# Mutating an antibody against an anti-sigma factor antagonist

An arginine stands on a helix of this anti-sigma factor antagonist from Bacteroidota, among serines and hydrophobic side chains. The binder facing it is an antibody Fv. All structures and binding effects here come from evaluating computer models, not from measurement.

Target: MNITESKAGEINIVSIEGRLDTTNYGELEHHLSSLTDNDEVQILLDLSQLEYISSSGLRILLMFLKKIKAAEGRFMLCSMSNDIKEIFEISGFINIFEIFDDQEAALK

Starting design: VH: EVQLVESGGGLVQPGGSLRLSCAASGFSSDDQFSHWVRQAPGKGLEWVASIILSVGLTSYADSVKGRFTISADTSKNTAYLQMNSLRAEDTAVYYCAREYDDSEYPGPLIYAHYWGQGTLVTVSS VL: DIQMTQSPSSLSASVGDRVTITCRASQSISDEEFAWYQQKPGKAPKLLIYSASILQSGVPSRFSGSRSGTDFTLTISSLQPEDFATYYCQQSYGFMTFTFGQGTKVELK

Structure prediction before any mutation:
Amino acid sequence: MNITESKAGEINIVSIEGRLDTTNYGELEHHLSSLTDNDEVQILLDLSQLEYISSSGLRILLMFLKKIKAAEGRFMLCSMSNDIKEIFEISGFINIFEIFDDQEAALK
Amino acid sequence: EVQLVESGGGLVQPGGSLRLSCAASGFSSDDQFSHWVRQAPGKGLEWVASIILSVGLTSYADSVKGRFTISADTSKNTAYLQMNSLRAEDTAVYYCAREYDDSEYPGPLIYAHYWGQGTLVTVSS
Amino acid sequence: DIQMTQSPSSLSASVGDRVTITCRASQSISDEEFAWYQQKPGKAPKLLIYSASILQSGVPSRFSGSRSGTDFTLTISSLQPEDFATYYCQQSYGFMTFTFGQGTKVELK
């Protein structure tokens, strides 16, 4: 799994490539914790290169959704493939996250 | 020490209602699934319903959709299963179950590490 | 909907035997979406193996889990008297829907 970070104004963009599962969720947790520990709580997660997400990956997203909301921040997702969107729909997570078609829609 | 205790089972006529309770103790996180799993006499395990406590997100087996409602009161550490329009095929021991309570390990949401003793529901004329 | 087919439905074995139980998923699932449970008569189920191959705390090392494609295998390397029970596989593809296999009863020969 590859993680890259960039910034658009006040919004930190975290891009994920590959698989997010039990073998690597800690890498994403580290990146997101580093941001939230430094009060960077405006976060856009770009999923355009994400190929797979497991229940461990979804739990990490839920944990940071809760943490960021408690800090009065904003946690946004964008650019899901059809496969990733299906997982979010089946789980009902489509209804609890702020989800956008792409970065441009999220950053408006 | 983690404990789960079911209650509310009993004998009910077809078309009737029951409310099951699952009292939990020793849990500290609300990011967990709470599950109901049933087992008809002499049969295998059947998942019934789940709730993610922190967000109230629910899911149901097709066999119970529209008739059963899972809910929780986190201030009482208690999950509920409201069962309406009961049928003979709903006769079973109903277990509540929860995943592991470890705030340092955000493991998979799906495993039932803790189980109650079960409560019997009999739907019969 | 993912179907989980366990095989065999029952088996008879002696203490010390190597026992193998198979659970086949009707489509590909990840290891994280698969578990094994043990149930003794009159008792609640007990988690044995999660994520296909990881032993739950307190489970003896004679239990192991493995996977080949859509086939998941529970192995008991040397059956003990306390291992006579019914074993269930479980999957949770999409992790808000759950399916158990029909069970495998392991009986004393």

Numbering runs sequentially along each chain. Antibody residues are labelled heavy-chain or light-chain, and unlabelled residues are the target's. Initially, that arginine, Arg59, pairs with heavy-chain Glu99, while Lys66 pairs with heavy-chain Asp30 and Asp31.

Round 1. Do heavy-chain P106N and light-chain E32K and G94T qualify as an improvement? Prediction: they don't; binding falls sharply. Light-chain Glu32 had hydrogen-bonded to Thr22, Ser54, Ser55 and Ser56, and heavy-chain Pro106 had rested against Tyr25, Arg59 and Ile60. The variant has no reliable placement, but lysine probably cannot replace a carboxylate that accepts so many hydrogen bonds.

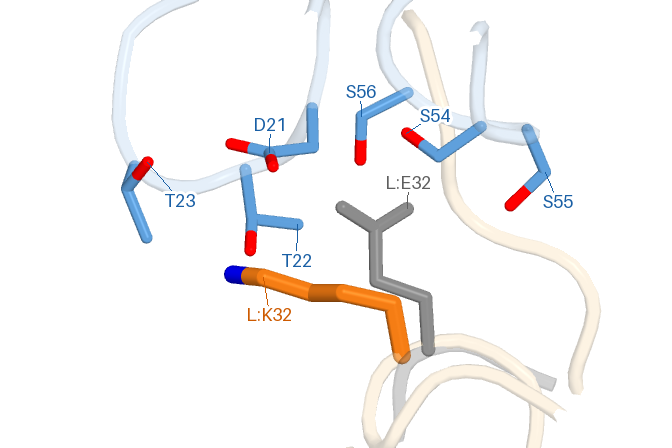
Light-chain E32K overlaid on the earlier pose near Thr22 and Ser54 to Ser56, with the old side chain gray, the new orange and target residues blue. Dashes in these pictures mark polar contacts in a single prediction; the description keeps to bonds found in a majority of the models.

Round 2. Compared with the running best, do heavy-chain L57R and P108S and light-chain S30D improve binding? Prediction: no, it declines steeply. The model finds no convincing pose. Heavy-chain Leu57 had covered Gly92 and Phe93, a nonpolar patch that may reject a charge, though light-chain Ser30, previously against Tyr52, could also matter.

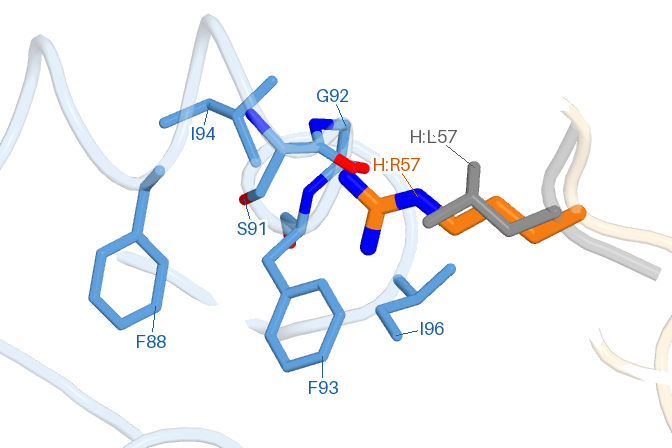
Heavy-chain L57R overlaid on the earlier pose near Gly92 and Phe93.

Round 3. Is the variant with heavy-chain L57H and Y105E and light-chain E32R a step forward? Prediction: no, a long step backward. Its placement is uncertain. It replaces the partners of Phe93, Tyr25 and the serine cluster at once, so the blame cannot be divided.

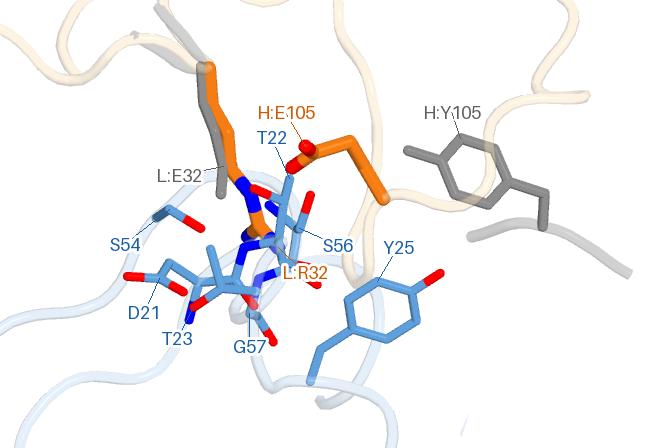
Light-chain E32R and heavy-chain Y105E overlaid on the earlier pose near Thr22, Tyr25 and Ser56.

Round 4. Would one expect light-chain E33D, M96K and F98W to weaken binding? Prediction: yes, weaker binding is expected. The shorter aspartate hydrogen-bonds to Ser55 instead of Tyr52. The lysine adds backbone hydrogen bonds with Glu89 and Ser91, while the tryptophan makes no lasting contact. Losing the Tyr52 bond, or placing a charge beside Ile90, may outweigh those gains.

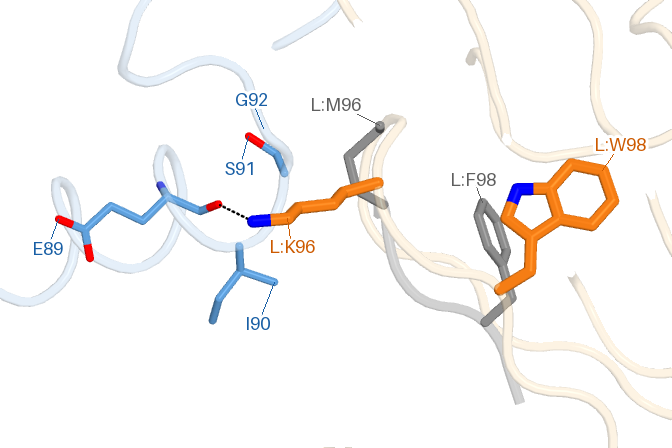
Light-chain M96K and F98W, with target residues Glu89 to Gly92.

Round 5. Do heavy-chain Y100N and I110R and light-chain M96S earn a place? Prediction: they don't; binding goes down. Heavy-chain Ile110 had grazed Ser55, whereas its replacement sits near Arg59 and plausibly repels it. The new serine keeps methionine's contact with Ser91 and bonds to the Ile90 backbone, apparently without compensating.

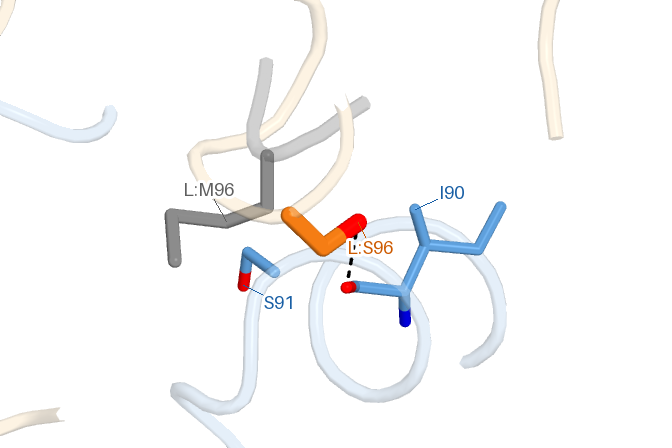
Light-chain M96S beside Ile90 and Ser91.

Round 6. Is binding improved by heavy-chain S34M and P108E and light-chain F95L? Prediction: yes, it improves. The leucine retains phenylalanine's contacts with Ser55, Leu58 and Phe93 but leaves Ser91, and heavy-chain Ile52 now reaches Leu62. A smaller hydrophobe may seat better here. The glutamate only brushes Arg59, and the methionine has no stable target contact. All three carry forward.

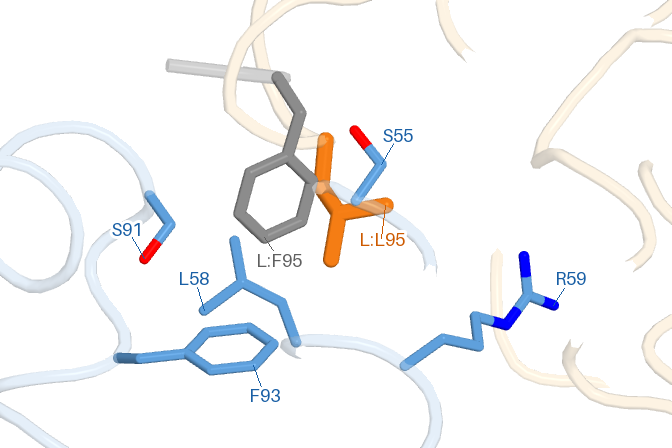
Light-chain F95L among Ser55, Leu58, Arg59, Ser91 and Phe93.

Round 7. Do heavy-chain T58I and light-chain Y93R and G94A beat the new running best? Prediction: no, they are roughly equal. Where tyrosine skimmed Ile87, arginine lies against it and Tyr52 and bonds to the Ile53 backbone. Alanine meets Ile90 and Ser91. Lost heavy-chain contacts, Ile52 with Leu62 and Pro106 with Tyr25, may offset this. None is kept.

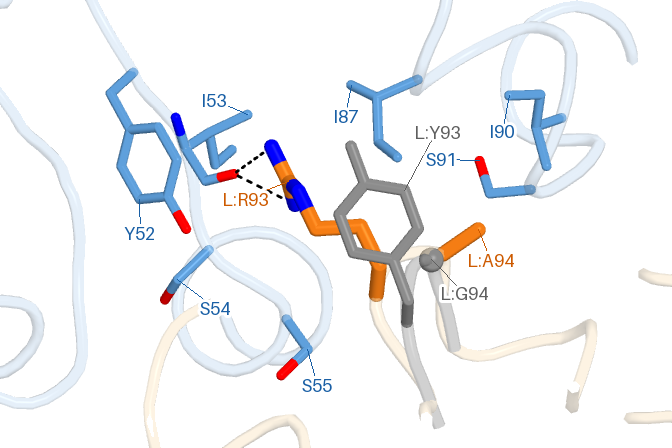
Light-chain Y93R and G94A near Tyr52, Ile53, Ile87, Ile90 and Ser91.

Round 8. Should heavy-chain E104S and L109S and light-chain E32R bind less well? Prediction: yes, much less well. No dependable pose emerges. The two heavy-chain residues had little or no target contact, which points suspicion at losing light-chain Glu32 and its hydrogen bonds.

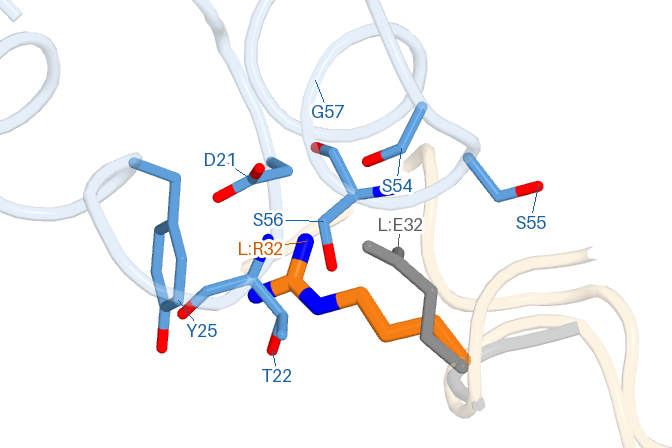
Light-chain E32R overlaid on the earlier pose near Asp21, Thr22 and Ser54 to Ser56.

Round 9. Do heavy-chain D101F and E108I make the cut? Prediction: they don't; binding is flat. The phenylalanine gains a glancing touch on Arg59 as the isoleucine gives one up. Neither position appears to carry much of the interface.

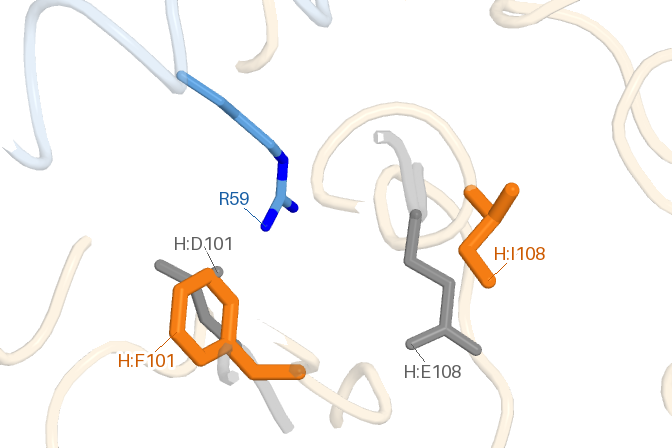
Heavy-chain E108I and D101F, shown with Arg59.

Round 10. Against the running best, do heavy-chain A112I and light-chain Y93R and T97V help? Prediction: yes, binding improves. The arginine hydrogen-bonds to Tyr52 and presses on Ile87, and its light-chain neighbours Ser92 and Gly94 gain backbone bonds to Ser55. The valine just reaches Ile90, and the isoleucine makes no lasting contact. Y93R also appeared in level round 7, so credit belongs to the set, which is kept.

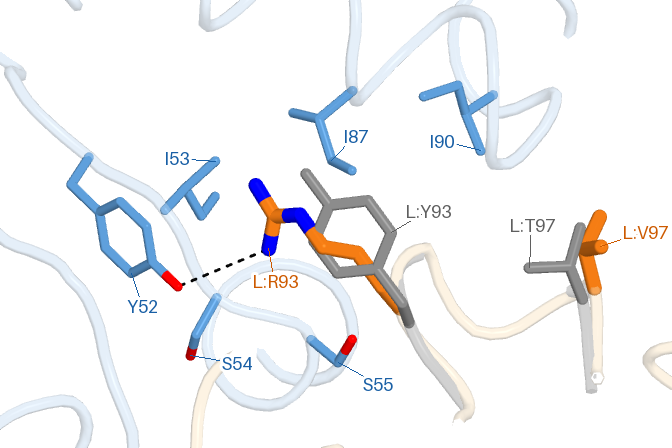
Light-chain Y93R and T97V near Tyr52, Ser55, Ile87 and Ile90.

Round 11. Are heavy-chain L109Q and light-chain R93Y and G94A an advance? Prediction: no, about even. The restored tyrosine trades Tyr52 and Ile87 for Ile90, alanine swaps a Ser55 backbone bond for contact with Ile90 and Ser91, and glutamine loosens the contact with Arg59. New packing may balance lost hydrogen bonds. The running best stays.

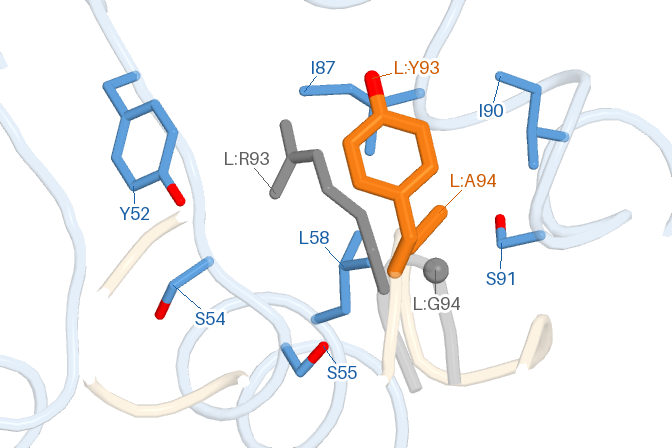
Light-chain G94A and R93Y near Tyr52, Ser55, Ile87, Ile90 and Ser91.

Round 12. Would one anticipate weaker binding from heavy-chain V55W and G107V? Prediction: no, comparable binding. The old valine met only Leu62, while tryptophan also spreads over Leu65, Lys66, Lys69 and Ile96. Heavy-chain position 107 stays marginal. The contacts don't explain why the extra coverage brings no gain, and neither mutation is kept.

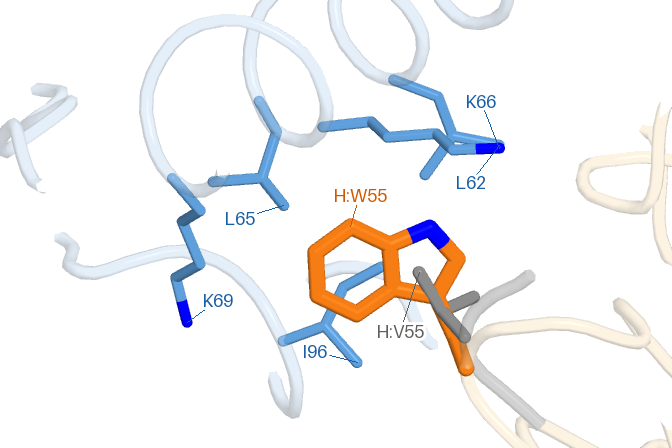
Heavy-chain V55W against Leu62, Leu65, Lys66, Lys69 and Ile96.

Round 13. Do heavy-chain V55D and G107V and light-chain L95I qualify? Prediction: they don't; binding drops. Aspartate loses valine's close fit on Leu62, and isoleucine loses leucine's contact with Leu58. Heavy-chain Val107 now meets Arg59 and Ile60. Since G107V was tolerated in round 12, the two lost hydrophobic contacts are likelier causes.

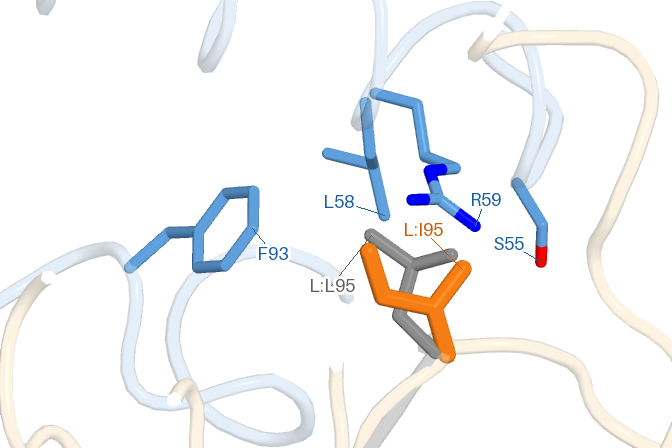
Light-chain L95I among Ser55, Leu58, Arg59 and Phe93.

Round 14. Is binding better with heavy-chain S54T and Y105H and light-chain E32R? Prediction: no, it is far worse. The original residues had touched Lys66, grazed Tyr25 and bonded to the serine cluster, respectively, and the variant cannot be placed with confidence. Every positive replacement for light-chain Glu32 so far accompanies such a collapse, though never as a lone mutation.

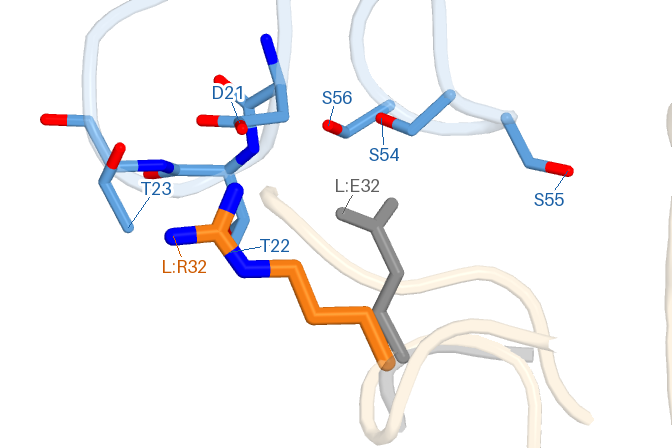
Light-chain E32R overlaid on the earlier pose near Thr22 and Ser54 to Ser56.

Round 15. Do light-chain S92N and G94S improve on the running best? Prediction: yes, an improvement. Asparagine preserves the backbone bond to Ser55, while serine exchanges glycine's bond for contact with Ile90 and Ser91. Heavy-chain Val55 gains Ile96 and heavy-chain Ile110 gains Ser56, suggesting a closer overall fit. Both mutations are kept.

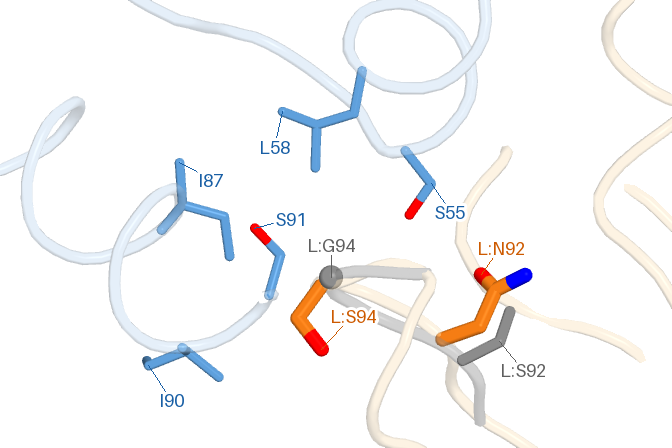
Light-chain G94S and S92N near Ser55, Ile90 and Ser91.

The overall best is the round 15 design, predicted to bind far better than the start and with a confidently modelled interface. It carries heavy-chain S34M, P108E and A112I, and light-chain S92N, Y93R, G94S, F95L and T97V.

Final design: VH: EVQLVESGGGLVQPGGSLRLSCAASGFSSDDQFMHWVRQAPGKGLEWVASIILSVGLTSYADSVKGRFTISADTSKNTAYLQMNSLRAEDTAVYYCAREYDDSEYPGELIYIHYWGQGTLVTVSS VL: DIQMTQSPSSLSASVGDRVTITCRASQSISDEEFAWYQQKPGKAPKLLIYSASILQSGVPSRFSGSRSGTDFTLTISSLQPEDFATYYCQQNRSLMVFTFGQGTKVELK

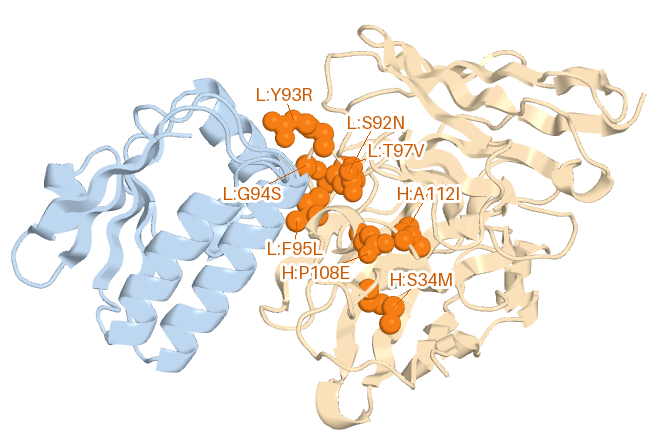
The final complex, with the target pale blue, the binder pale orange and side chains that differ from the start as orange spheres.

So what does this target want? Because mutations came in groups, each preference is an inference. The predictions favor a glutamate at light-chain 32, bonding to Thr22, Ser54 and Ser56 despite nearby Asp21, and another at light-chain 33 to reach Tyr52. Light-chain positions 92 to 94 supply backbone bonds to Ser55, with arginine at 93 against Tyr52 and Ile87 and a small residue at 94 beside Ile90 and Ser91.

The patch formed by Leu58, Leu62, Phe93 and Ile96 suits aliphatic partners: light-chain Leu95 and heavy-chain Ile52, Val55 and Leu57. Heavy-chain Pro106 covers Tyr25 and Ile60, while heavy-chain Asp30 and Asp31 finish paired with Lys66 and Arg59, respectively. The predictions argue against positive charge at light-chain 32 or heavy-chain 110, against charged or polar residues on the hydrophobic patch, and against assuming that more contact means tighter binding.